# Substitutions in a nanobody directed at a Thalassospira marina glyoxalase-family protein

The nanobody covered a surface of loops and strands, where acidic side chains lay among hydrophobic ones, on a glyoxalase/bleomycin resistance/extradiol dioxygenase family protein from Thalassospira marina. All structures and binding effects described here were computed, not measured.

Target sequence: MAHIEHVALWTRDLSASAEFWQHYFGAQLSPVYSSQNRPGYQSIFVSLEKDTRIELMTGPWVHQIQEFEFEGWSHIAISLGSELAVNDKAVELARAGFDVKGPRHTGDGYYEAVFIAPGNILVEILV

Starting nanobody: QVQLVESGGGLVQAEGSLRLSCLVSGDTSNINSIGWYRQAPGKQREFVARIVRGYLKNYADSVRGRFTISKDNSKKTLYLQMGSLQPEDTAVYYCRLGSGNAYWGQGTQVTVSS

A model of the two together, with the target as the first chain:
Amino acid sequence: MAHIEHVALWTRDLSASAEFWQHYFGAQLSPVYSSQNRPGYQSIFVSLEKDTRIELMTGPWVHQIQEFEFEGWSHIAISLGSELAVNDKAVELARAGFDVKGPRHTGDGYYEAVFIAPGNILVEILV
Amino acid sequence: QVQLVESGGGLVQAEGSLRLSCLVSGDTSNINSIGWYRQAPGKQREFVARIVRGYLKNYADSVRGRFTISKDNSKKTLYLQMGSLQPEDTAVYYCRLGSGNAYWGQGTQVTVSS
């Protein structure tokens, strides 16, 4: 039975990225893994309430930020369970200096807001 | 055919403010991002702020809360309002357009004195 065990994201600042998820989403963080085969590679797993995890990765080759609307990766969507939770999180992120668009009802049936998290990760928060 | 001209750089004291402008000319119909990068002496060029998907603002961690990016489509101008400036913000600031085939301006110098 297939399921998504994790998704992985490059970041130039592993600790800052991990602290963001811990602070704003209550994530549990794994110990730092440091690779012997790729000097300078490190990773941390971010666990929210459900099975699927986020793997944050860094290495000295990570220089460029990702562009948007290319073939491939676009975003992750985080369910917060209610419109009230989405509203409250959007206000909290906006007060922290993130540009948050929405919340709004979408044409495809979601209630969502959108922002860009540390590491240049496009994130939807939704019901 | 796309050209970018930055202006508004200069010398400012720490804790001061400065507003950069980038005048955009040419056909931008295929452009999905517009933003600012900077390069300090001896460092690689680094991301500062951008507008993506036509509306969503994105900031480097080091400037979030201090800098504000905006654009005026009628004037074809991108702005960077820089507040609470520190000596570490000293750099040449470049306007950048695009995602793959990027267009760059020539840069404008910002110097923050302590």
């Amino acid at each position: 039975m297939a399921h998504i065990e994790h998704v992985a994201l490059w970041t130039r600042d592993l600790s800052a990225s991990a602290e963001f998820w811990q602070h704003y989403f209550g994530a549990q963080l794994s110990p730092v893994y440091s690779s012997q085969n790729r000097p300078g590679y490190q990773s941390i797993f971010v666990s929210l309430e459900k099975d699927t995890r986020i793997e944050l990765m860094t290495g000295p080759w990570v220089h460029q930020i990702q562009e948007f609307e290319f073939e491939g990766w676009s975003h992750i969507a985080i369910s917060l369970g209610s419109e009230l939770a989405v509203n409250d999180k959007a206000v909290e992120l906006a007060r922290a200096g993130f540009d948050v668009k929405g919340p709004r009802h979408t044409g495809d049936g979601y209630y969502e807001a959108v922002f860009i998290a540390p590491g240049n990760i496009l994130v939807e928060i939704l019901v | 055919q796309v050209q970018l001209v930055e202006s508004g750089g200069g010398l400012v004291q720490a804790e001061g403010s400065l507003r950069l402008s980038c005048l955009v000319s040419g056909d931008t119909s295929n452009i999905n991002s517009i933003g600012w990068y900077r390069q300090a002496p001896g460092k690689q060029r680094e991301f500062v702020a951008r507008i993506v998907r036509g509306y969503l603002k994105n900031y480097a961690d080091s400037v979030r809360g201090r800098f504000t990016i905006s654009k005026d489509n009628s004037k074809k101008t991108l702005y960077l309002q820089m507040g609470s400036l520190q000596p570490e913000d000293t750099a040449v600031y470049y306007c950048r357009l695009g995602s793959g085939n990027a267009y760059w301006g020539q840069g404008t110098q910002v110097t923050v004195s302590s």

Numbering is sequential along each chain, and residues belong to the binder unless marked as the target's. Initially, CDR2 and CDR3 met the target loop from Ile65 to Phe70, while CDR2 also reached target Asp99, Lys101 and the strands bearing Ile116 and Asn120. Each round modified the template, meaning the best design so far.

## 1. Ser33 and Ala102

Against the template, threonine in place of Ser33 with valine in place of Ala102 likely tied on predicted binding. Ser33 in CDR1 had grazed target Glu67, whereas threonine made no lasting contact, nor did either residue at CDR3 position 102. The template was kept.

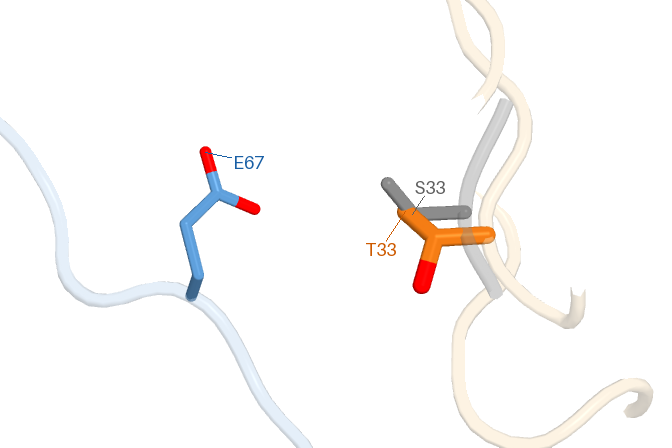
Threonine in place of Ser33 near target Glu67, with the old side chain gray, the new one orange and target residues blue. Dashes in these pictures mark polar contacts in a single prediction; the text follows the consensus of the predictions, so the two can differ.

## 2. Tyr55 and Gly100

In our computational screen, valine in place of Tyr55 with leucine in place of Gly100 was predicted to weaken binding greatly. Tyr55 in CDR2 had rested against target Lys101, and Gly100 in CDR3 had brushed target Phe70. The variant could not be placed reliably, perhaps because of lost aromatic packing or added bulk, and was dropped.

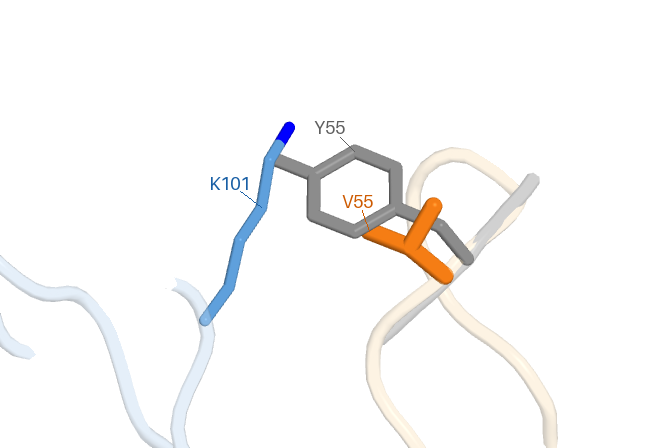
Valine in place of Tyr55, with target Lys101.

## 3. Tyr55 and Ser99

Versus the template, a design with threonine in place of Tyr55 and aspartate in place of Ser99 was predicted to bind far worse. Ser99 had lain against target Glu67 and Phe70, so aspartate may have been repelled by the glutamate. No dependable pose emerged, and losing the tyrosine ring could also have been responsible. Neither substitution was retained.

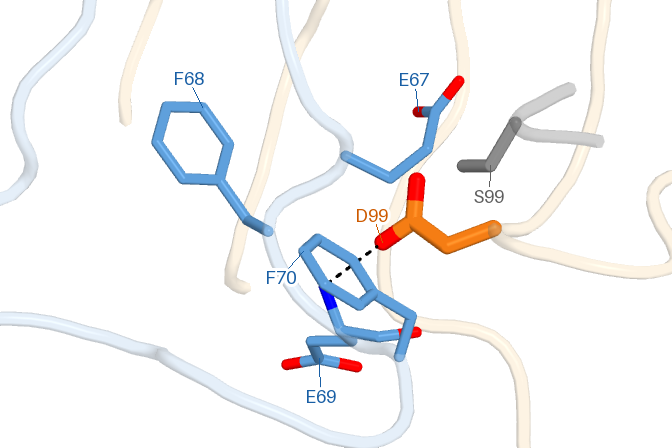
Aspartate in place of Ser99, with target Glu67 through Phe70.

## 4. Arg53 and Leu56

Tryptophan in place of Arg53 with tyrosine in place of Leu56 probably left the modelled nanobody binding much less tightly. In CDR2, Arg53 had formed a salt bridge with target Glu69, and Leu56 had nestled against target Phe115 and Ile116. Lost charge or crowding could explain the uncertain pose, and the template stood.

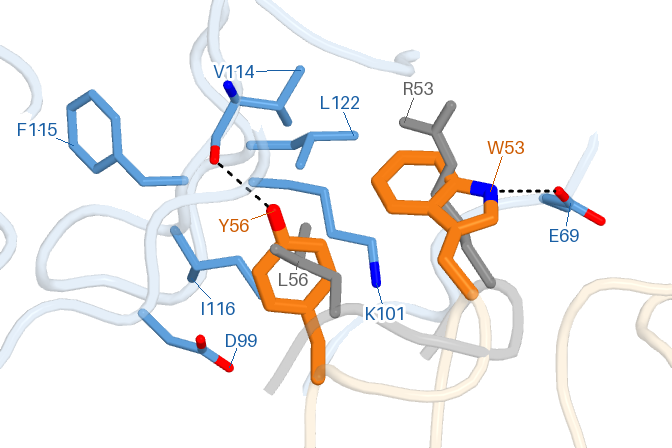
Tryptophan in place of Arg53 and tyrosine in place of Leu56, with target residues including Glu69, Phe115 and Ile116.

## 5. Asn58

Against the template, aspartate in place of Asn58 likely lost heavily on predicted binding. This CDR2 asparagine had touched target Ile116 and hydrogen-bonded to target Asn120. The variant had no reliable pose and was discarded. Aspartate is similar in shape but charged and lacks the amide's donor group, suggesting that the site needed a neutral hydrogen-bonding partner.

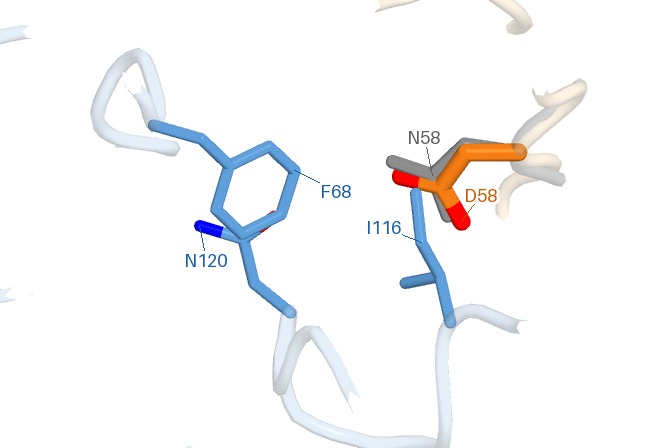
Aspartate in place of Asn58, with target Phe68, Ile116 and Asn120.

## 6. Arg53 and Gly98

In our computational screen, valine in place of Arg53 with lysine in place of Gly98 was predicted to weaken binding. Valine could not preserve the salt bridge to target Glu69, a plausible cost. Gly98 had only skimmed target Glu67, and without a trustworthy pose the role of lysine remained unknown. The template was unchanged.

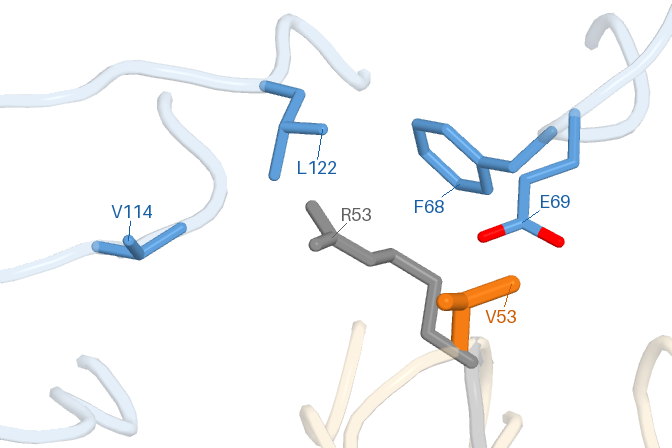
Valine in place of Arg53, with target Phe68, Glu69, Val114 and Leu122.

## 7. Ile34 and Tyr55

Versus the template, methionine in place of Ile34 with leucine in place of Tyr55 gave far worse computed binding. Ile34 in CDR1 had made no stable target contact, and the variant, which could not be positioned with confidence, was set aside. This again suggested a role for the tyrosine ring against target Lys101, although Tyr55 had not been changed alone.

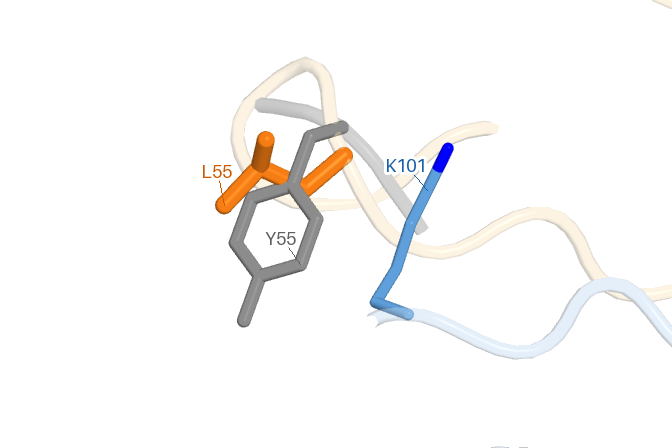
Leucine in place of Tyr55, laid onto the template's pose, with target Lys101.

## 8. Gly98

Arginine in place of Gly98 probably left the modelled nanobody binding more tightly. Where glycine had hardly reached the target, arginine packed against target Glu67 and Phe70, formed a salt bridge with that glutamate and hydrogen-bonded to the backbone of target Phe68. A long cationic side chain apparently suited this acidic loop. Meanwhile, Asn32 moved its hydrogen bond from target Phe68 to target Glu69, and Arg53 traded packing for a hydrogen bond to target Ser74. The variant became the template.

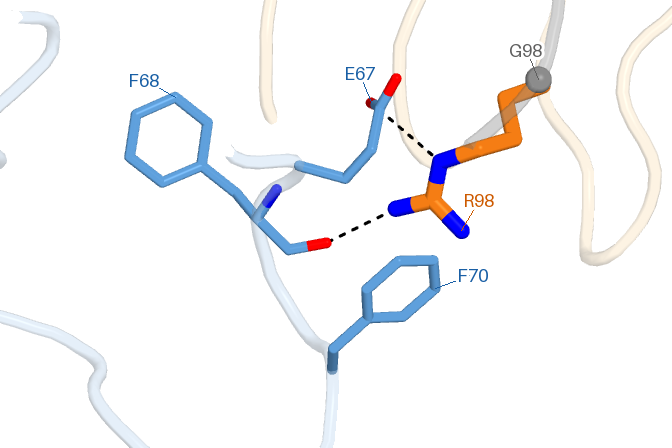
Arginine in place of Gly98, with target Glu67, Phe68 and Phe70.

## 9. Ser33 and Val52

Against the template, threonine in place of Ser33 with tryptophan in place of Val52 likely won on predicted binding. Val52 in CDR2 had contacted only target Phe68, whereas the broad indole also covered target Glu69 and Leu122, and Thr33 now met target Phe68. Framework Gln44 and Glu46 engaged target His63 and Arg12, respectively, although Arg50 lost its salt bridge to target Glu67. Wider packing plausibly helped, but the individual contributions were not separated. Both substitutions entered the template.

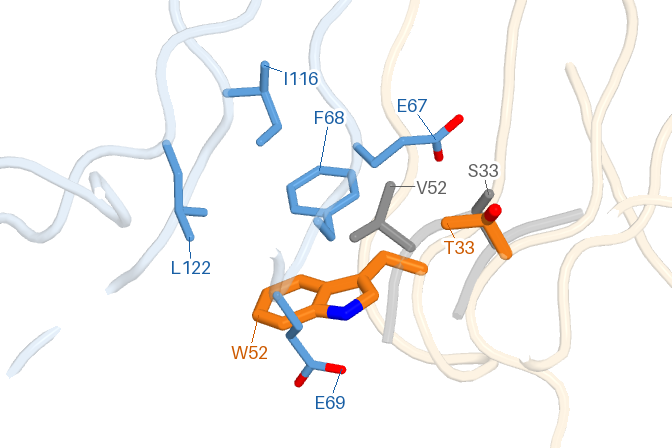
Tryptophan in place of Val52 and threonine in place of Ser33, with target residues including Phe68, Glu69 and Leu122.

## 10. Arg50 and Arg98

In our computational screen, tyrosine in place of Arg50 with lysine in place of Arg98 was predicted to weaken binding sharply. Tyr50 in CDR2 gained contacts with target Ile116 and Asn120 but lacked the hydrogen bond to the backbone of target Gln66. Lys98 only grazed target Glu67 and Phe70, without the salt bridge or backbone hydrogen bond, suggesting that charge alone could not replace the guanidinium group. The pair was rejected.

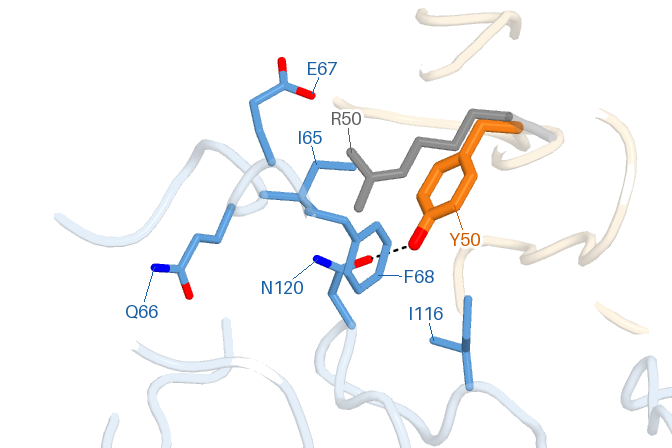
Tyrosine in place of Arg50, with target Ile65 through Phe68, Ile116 and Asn120.

## 11. Trp52

Versus the template, a design with asparagine in place of Trp52 was expected to bind far worse. No reliable pose was found, and a small polar amide presumably could not span target Phe68, Glu69 and Leu122 as the indole had. Trp52 stayed.

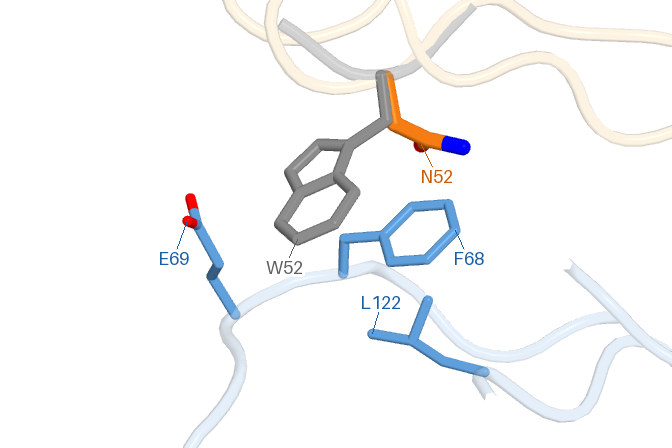
Asparagine in place of Trp52, laid onto the template's pose, with target Phe68, Glu69 and Leu122.

## 12. Thr33

Leucine in place of Thr33 probably left the modelled nanobody binding much less tightly. Threonine had sat against target Phe68, while the variant's placement was uncertain. Since serine and threonine had both been accommodated, leucine may have been too large or missed their hydroxyl. Thr33 was retained.

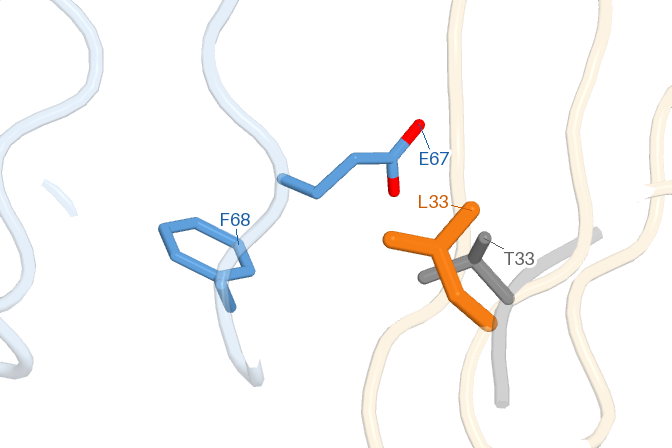
Leucine in place of Thr33, with target Glu67 and Phe68.

## 13. Trp52 and Arg98

Against the template, valine in place of Trp52 with glycine in place of Arg98 likely lost by a wide margin on predicted binding. With these starting residues restored, position 52 reached only target Phe68, position 98 had no persistent contact, and Thr33 lost its packing. The returning salt bridge between Arg50 and target Glu67 evidently did not compensate, and the template stood.

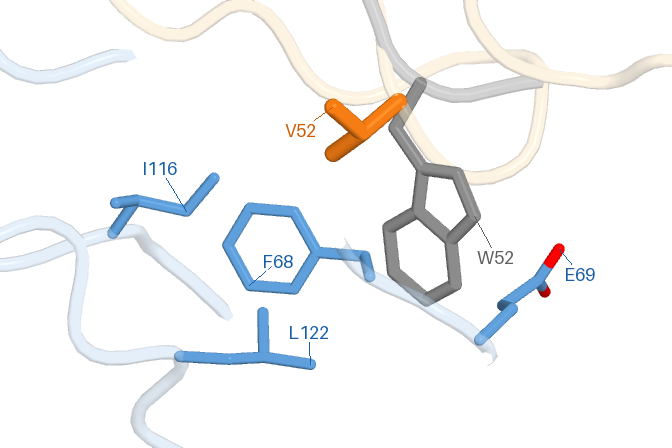
Valine in place of Trp52, with target Phe68, Glu69, Ile116 and Leu122.

## 14. Leu56 and Lys57

In our computational screen, isoleucine in place of Leu56 with leucine in place of Lys57 was predicted to weaken binding severely. Leu56 had fitted against target Asp99, Phe115 and Ile116, while Lys57 had touched that aspartate and hydrogen-bonded to it through its own backbone. Altered branching or lost charge may have disturbed this stretch of CDR2. The variant lacked a dependable pose and was dropped.

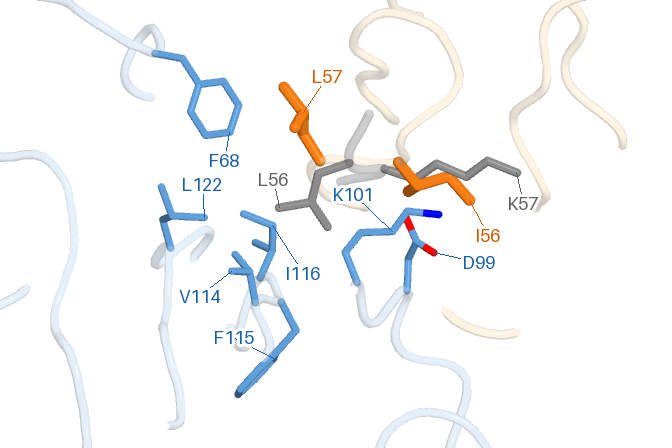
Isoleucine in place of Leu56 and leucine in place of Lys57, laid onto the template's pose, with target residues including Asp99, Phe115 and Ile116.

## 15. Gly54 and Tyr59

Versus the template, aspartate in place of Gly54 with proline in place of Tyr59 gave better computed binding. Before and after, CDR2 position 54 made no sustained contact and position 59 merely brushed target Asn120, while Gln44 and Phe47 lost some packing. The contacts did not explain the gain. Both substitutions were carried forward.

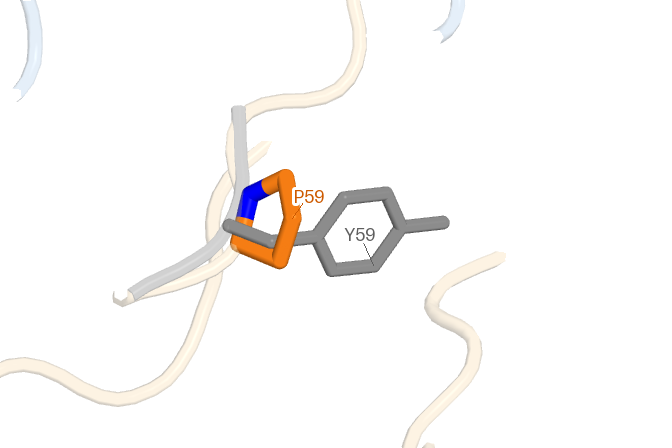
Proline in place of Tyr59, with no target residue near enough to be drawn.

## Final design and target preferences

The best design came from round 15 and carried Thr33, Trp52, Asp54, Pro59 and Arg98. It was predicted to bind far better than the starting nanobody, with a confidently modelled interface.

Final sequence: QVQLVESGGGLVQAEGSLRLSCLVSGDTSNINTIGWYRQAPGKQREFVARIWRDYLKNPADSVRGRFTISKDNSKKTLYLQMGSLQPEDTAVYYCRLRSGNAYWGQGTQVTVSS

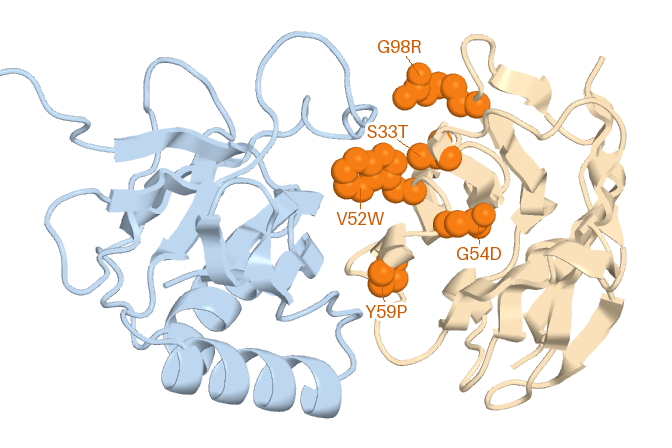
The final complex, with the target pale blue, the binder pale orange and side chains that differ from the start as orange spheres.

The predictions favored arginines along the target's acidic loop: Arg96 and Arg98 at target Glu67, Arg53 at target Glu69, and Arg50 at the backbone of target Gln66. Around target Phe68 they favored a large aromatic residue at position 52 and a small hydroxyl-bearing one at 33. Toward target Asp99, Lys101, Ile116 and Asn120, they supported a neutral amide at 58 and, on evidence from paired substitutions only, aromatic Tyr55, aliphatic Leu56 and cationic Lys57. They argued against aspartate at 58, leucine at 33 and asparagine at 52, and less directly against replacing the loop-facing arginines or adding negative charge beside target Glu67.